# An antibody Fv against a Rhodococcus jostii DUF6221 family protein

Target sequence: MNARDRRNDPPSIIEFLAARIDEDEADATTACAEESPHWLHHIDAGLVRPDTWCLNNGLHEWVADCLTDAGPHIARHDPARTLREVTAKRTILNEYRNLTQTIARDREKNPWFVDDDTYAAEAALRKVVTALAAVYADHPDYDQSWG

Starting Fv, numbered sequentially along each chain: VH: QVQLVQSGAEVKKPGSSVKVSCKASGYSIYFMRIHWVRQAPGQGLEWIGYIFLYLDLLEYNQKFKDKATITADESTNTAYMELSSLRSEDTAVYYCARLTVLRGYWGQGTLVTVSS VL: DIQMTQSPSTLSASVGDRVTITCSASSSVELLHWYQQKPGKAPKLLIYTADKLASGVPARFSGSGSGTEFTLTISSLQPDDFATYYCHQLGTPPSTFGQGTKVEVK

Every structure and binding outcome here comes from prediction, and none has been measured.

## Loops facing target Trp112 to Tyr119

Gain, loss or no change from heavy-chain Leu55 to Gln, heavy-chain Leu102 to Tyr and light-chain Gly91 to Leu? A large predicted loss, so the starting design remains the running best. Leu55 originally packs against target Tyr119, Leu102 lies against target Asp115, and Gly91 grazes target Asn110 and Trp112. The variant cannot be placed reliably, and no single mutation can be blamed.

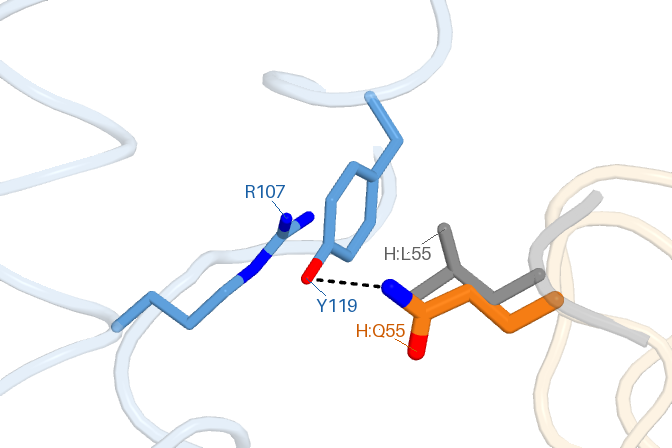
Heavy-chain Leu55 to Gln beside target Arg107 and Tyr119, with the old side chain gray, the new one orange and target residues blue. These views use one predicted model apiece and draw its polar contacts as dashes; the discussion ignores those that don't recur across predictions.

Suppose we introduce heavy-chain Arg33 to Ile, heavy-chain Arg98 to Leu and light-chain Ser95 to Leu: what happens to binding? It is predicted to increase, and all three carry forward. Ile33 gives up arginine's hydrogen bonds and packs against target Pro111 and Trp112. Leu98 loses salt bridges to target Asp116 and Asp117, while Leu95 reaches Trp112, which serine did not steadily touch. Nonpolar packing around these rings may outweigh the lost polar contacts, though the credit is shared.

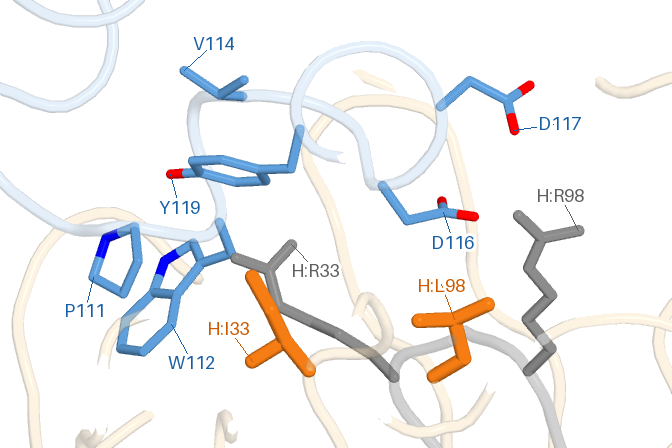
Heavy-chain Arg33 to Ile and Arg98 to Leu near target Pro111, Trp112, Asp116 and Asp117.

Should we worry about heavy-chain Thr100 to Asn? No, it is predicted to enhance binding and joins the running best. In CDR-H3, threonine touches and hydrogen-bonds to target Asp115. Asparagine still touches Asp115, but bonds to target Asp116 and packs against target Trp112. Its longer amide probably fits this acidic stretch better, even though heavy-chain Arg103 loses its salt bridge to Asp115.

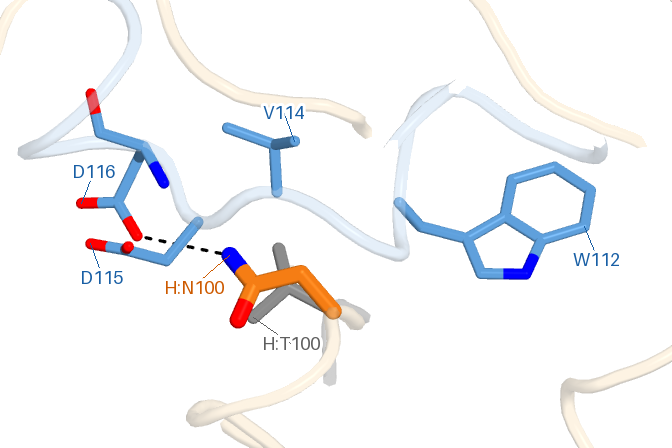
Heavy-chain Thr100 to Asn with target Trp112, Asp115 and Asp116.

## CDR-H1 and CDR-H2

Would heavy-chain Ile33 to Leu, Phe52 to Met and Tyr54 to Leu tighten or loosen the grip? Loosen it greatly, the prediction says, so they are dropped. Leu33 keeps isoleucine's partners, but Met52 loses target Pro111. Leu54 holds target Tyr119 while losing Ala123 and tyrosine's hydrogen bonds to Glu122 and Arg126. The missing rings and hydroxyl plausibly matter, although none is tested alone.

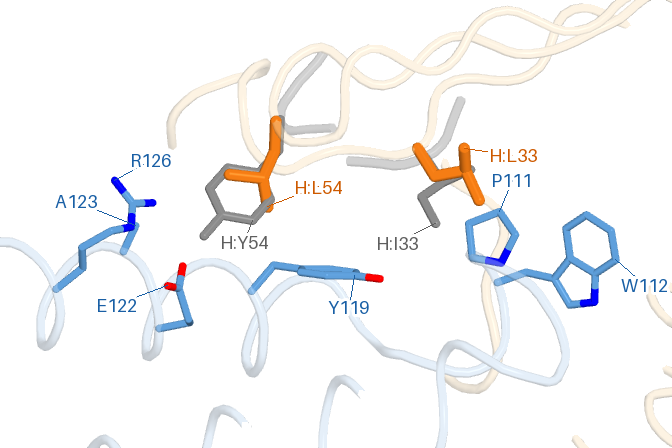
Heavy-chain Tyr54 to Leu and Ile33 to Leu with target Pro111, Trp112, Tyr119, Glu122 and Arg126.

Where does the variant with heavy-chain Phe31 to Val, Ile33 to Phe and Tyr54 to Thr stand relative to the running best? Far behind in predicted binding, and it is discarded. No dependable complex emerges. Phe31 and Tyr54 normally cover the target helix around Tyr119 and Ala123. Smaller residues may leave it bare, while Phe33 may crowd target Pro111 and Trp112.

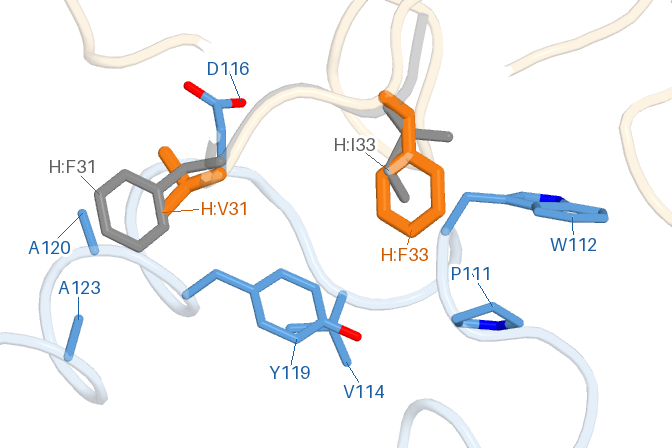
Heavy-chain Phe31 to Val and Ile33 to Phe near target Pro111, Trp112, Tyr119 and Ala123.

Gain, loss or no change from heavy-chain Tyr27 to Val, heavy-chain Ile33 to Pro and light-chain Leu31 to Phe? A large computed loss, so none is kept. Tyr27 hydrogen-bonds to target Asp116 and Asp117, whereas valine only brushes Asp116. Pro33 keeps target Trp112 but loses Pro111. Light-chain Phe31 adds target Asn110 to its Phe113 contact, apparently too little to compensate.

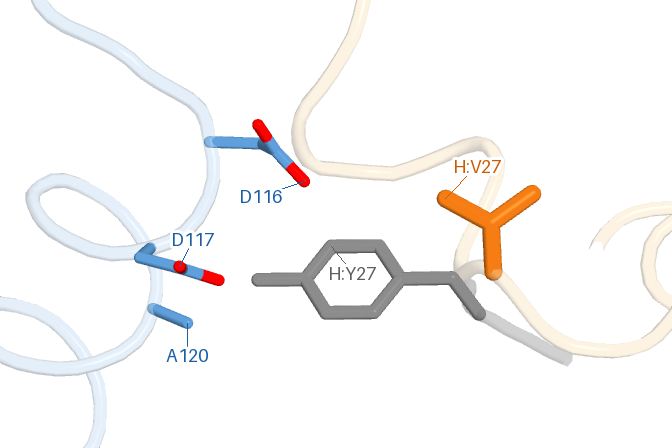
Heavy-chain Tyr27 to Val beside target Asp116, Asp117 and Ala120.

What happens to binding if we introduce heavy-chain Leu55 to Val? It is predicted to fall sharply, so leucine stays. Leucine spans target Arg107 and Tyr119, but valine reaches only Arg107, and neighboring heavy-chain Tyr54 loses target Ala123. Both side chains are hydrophobic, which suggests that length and shape matter here.

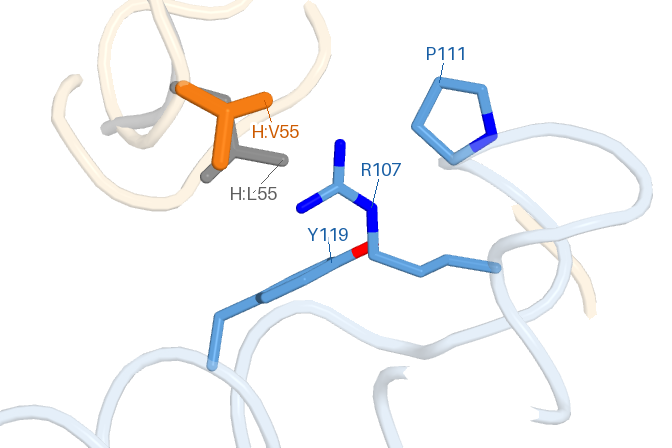
Heavy-chain Leu55 to Val with target Arg107, Pro111 and Tyr119.

## CDR-H3 and the surrounding loops

Is heavy-chain Leu99 to Asn cause for concern? Yes, binding is predicted to worsen greatly, and this step is rejected. Leu99 makes only glancing contact with target Trp112, yet the variant has no trustworthy binding position. Contacts do not explain this; perhaps leucine supports the shape of CDR-H3.

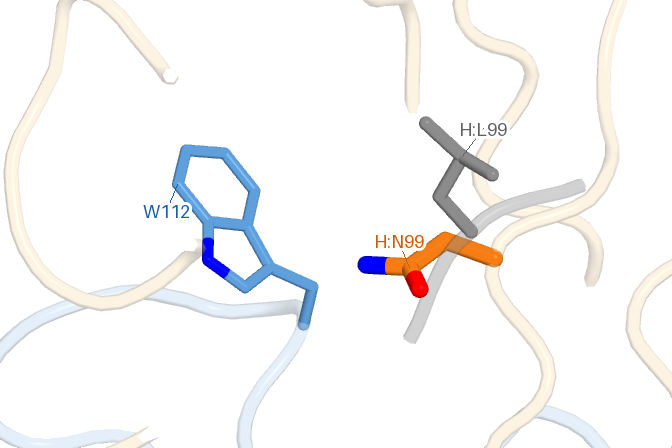
Heavy-chain Leu99 to Asn near target Trp112, with the variant laid onto the earlier design's pose.

Would heavy-chain Asp56 to Gly tighten or loosen the grip? Neither, by prediction, and the running best keeps aspartate. Neither residue at this CDR-H2 position touches the target steadily, which may be why removing the charge matters little.

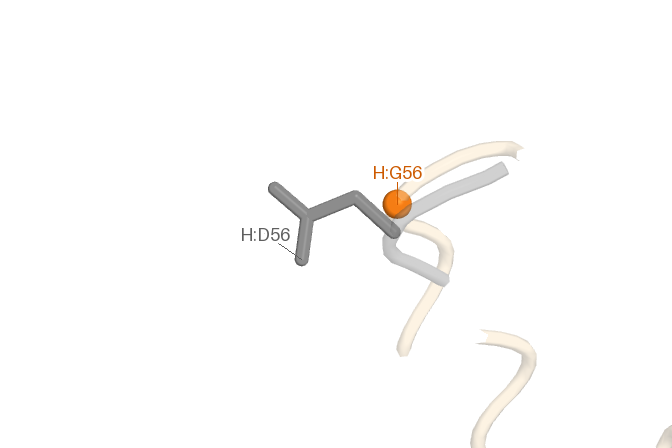
Heavy-chain Asp56 to Gly, with no target residue close enough to be drawn.

How does light-chain Pro93 to Ile compare with the running best? About level in predicted binding, so proline remains. Both residues pack against target Asn110 and Trp112, suggesting that either nonpolar side chain can fill this spot in CDR-L3.

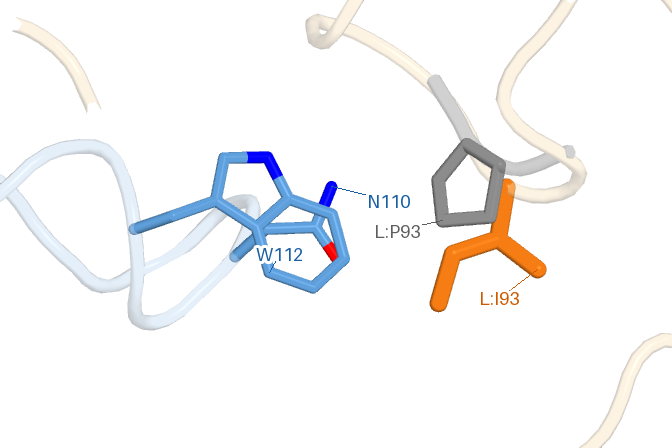
Light-chain Pro93 to Ile beside target Asn110 and Trp112.

Gain, loss or no change from heavy-chain Tyr30 to Arg, light-chain Asp51 to Ser and light-chain Gly91 to Asn? A predicted gain, and all three enter the running best. Positions 30 and 51 have no lasting target contact before or after, and Asn91 keeps glycine's backbone hydrogen bond to target Asn110. The contacts leave the gain unexplained. A more positive binder might suit this aspartate-rich site, but that is conjecture.

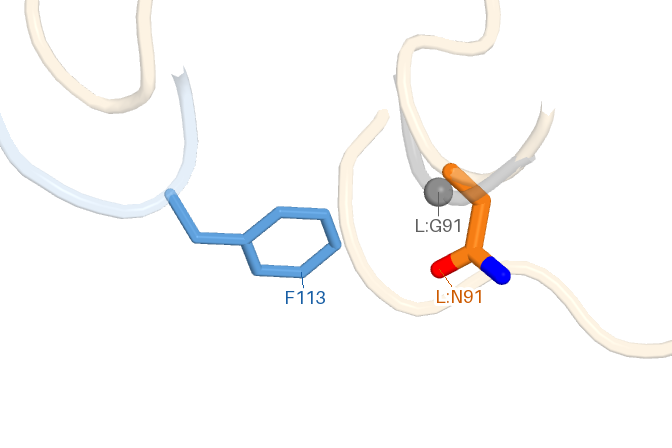
Light-chain Gly91 to Asn with target Phe113.

## Around target Asn110, Pro111 and Trp112

Suppose heavy-chain Tyr50 to Glu comes next: what happens to binding? It is predicted to drop steeply, so tyrosine stays. Tyr50 packs against target Pro111 and Trp112, and with glutamate the model finds no convincing complex. A charged carboxylate is probably a poor replacement for an aromatic face against these rings.

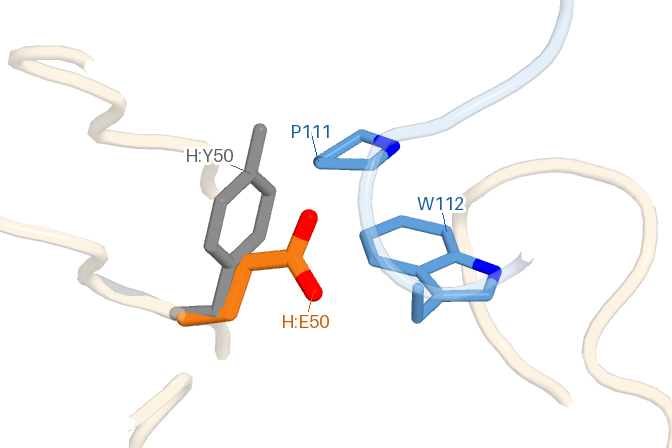
Heavy-chain Tyr50 to Glu near target Pro111 and Trp112, with the variant laid onto the earlier design's pose.

Should we worry about combining heavy-chain Asp56 to Gly, light-chain Thr92 to Ser and light-chain Pro93 to Ile? No, predicted binding stays about the same, and the running best is unchanged. Position 56 remains out of contact, and Ser92 skims target Asn110 as threonine does. Ile93 loses Asn110 but retains target Trp112, perhaps its more useful partner.

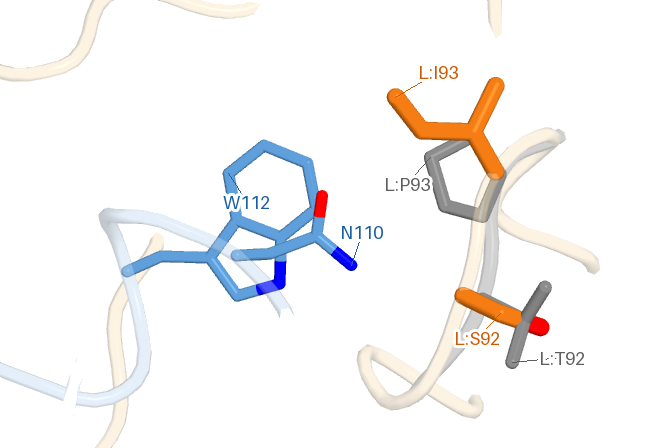
Light-chain Pro93 to Ile and Thr92 to Ser with target Asn110 and Trp112.

Would heavy-chain His35 to Arg, light-chain Leu90 to Phe and light-chain Leu95 to Phe tighten or loosen the grip? The prediction is a much looser grip, so none carries forward. All three original residues pack against target Trp112, and Leu90 also hydrogen-bonds to it through the backbone. The variant does not dock with confidence; three larger side chains may overfill the tryptophan's pocket.

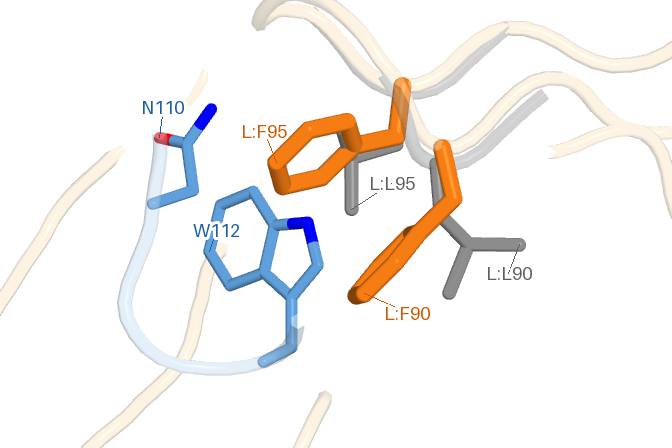
Light-chain Leu90 to Phe and Leu95 to Phe near target Asn110 and Trp112, with the variant laid onto the earlier design's pose.

Where do heavy-chain Tyr27 to Phe, Tyr50 to Leu and Phe52 to Arg leave the design? Far behind the running best in predicted binding, with no reliable placement, so they are set aside. Phe27 lacks the hydroxyl available for bonding to target Asp116 and Asp117. Leu50 removes a ring from target Pro111 and Trp112, and Arg52 puts charge where phenylalanine meets target Pro111 and Tyr119. Any of these could contribute.

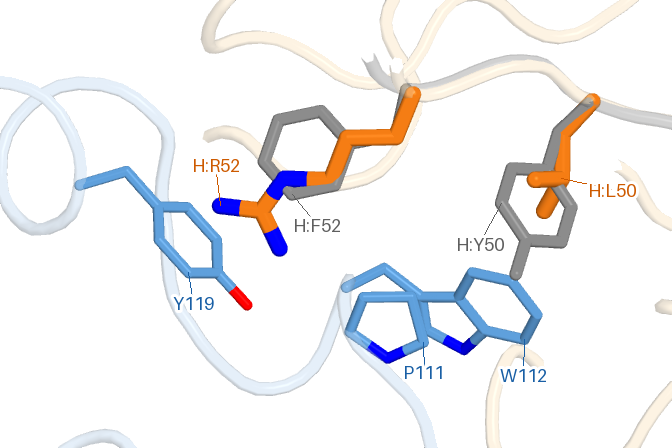
Heavy-chain Phe52 to Arg and Tyr50 to Leu near target Pro111, Trp112 and Tyr119, with the variant laid onto the earlier design's pose.

## What this target wants

The best design overall carries heavy-chain Arg30, Ile33, Leu98 and Asn100 with light-chain Ser51, Asn91 and Leu95. It is predicted to bind far better than the start, with a confidently modelled interface.

Its sequence: VH: QVQLVQSGAEVKKPGSSVKVSCKASGYSIRFMIIHWVRQAPGQGLEWIGYIFLYLDLLEYNQKFKDKATITADESTNTAYMELSSLRSEDTAVYYCALLNVLRGYWGQGTLVTVSS VL: DIQMTQSPSTLSASVGDRVTITCSASSSVELLHWYQQKPGKAPKLLIYTASKLASGVPARFSGSGSGTEFTLTISSLQPDDFATYYCHQLNTPPLTFGQGTKVEVK

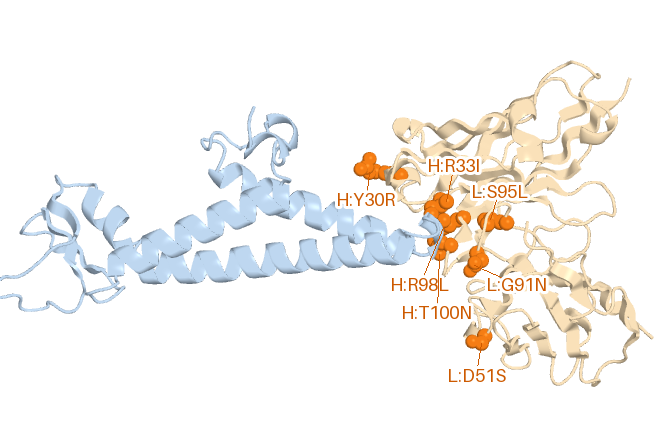
The whole final complex, with the target pale blue, the binder pale orange and side chains that differ from the start as orange spheres.

The predictions favor a snug, largely nonpolar pocket around target Pro111 and Trp112, lined by heavy-chain Ile33, His35 and Tyr50 and light-chain Leu90 and Leu95. Along the target helix from Tyr119 to Arg126, they favor aromatic heavy-chain Phe31, Phe52 and Tyr54, with leucine's reach at position 55. Target Asp116 and Asp117 are met by hydrogen-bond donors and positive charge: heavy-chain Tyr27, Asn100 and Arg103. Support is clearest for Tyr50, Leu55, Leu99 and Asn100, each tested by a single mutation.

Heavy-chain position 56 and light-chain positions 92 and 93 appear to tolerate the replacements tried. The predictions argue against acidic charge at heavy-chain 50, a shorter side chain at 55 and a polar one at 99. Less certainly, because those mutations come in groups, they warn against crowding target Trp112 or stripping away the heavy chain's aromatic rings and tyrosine hydroxyls.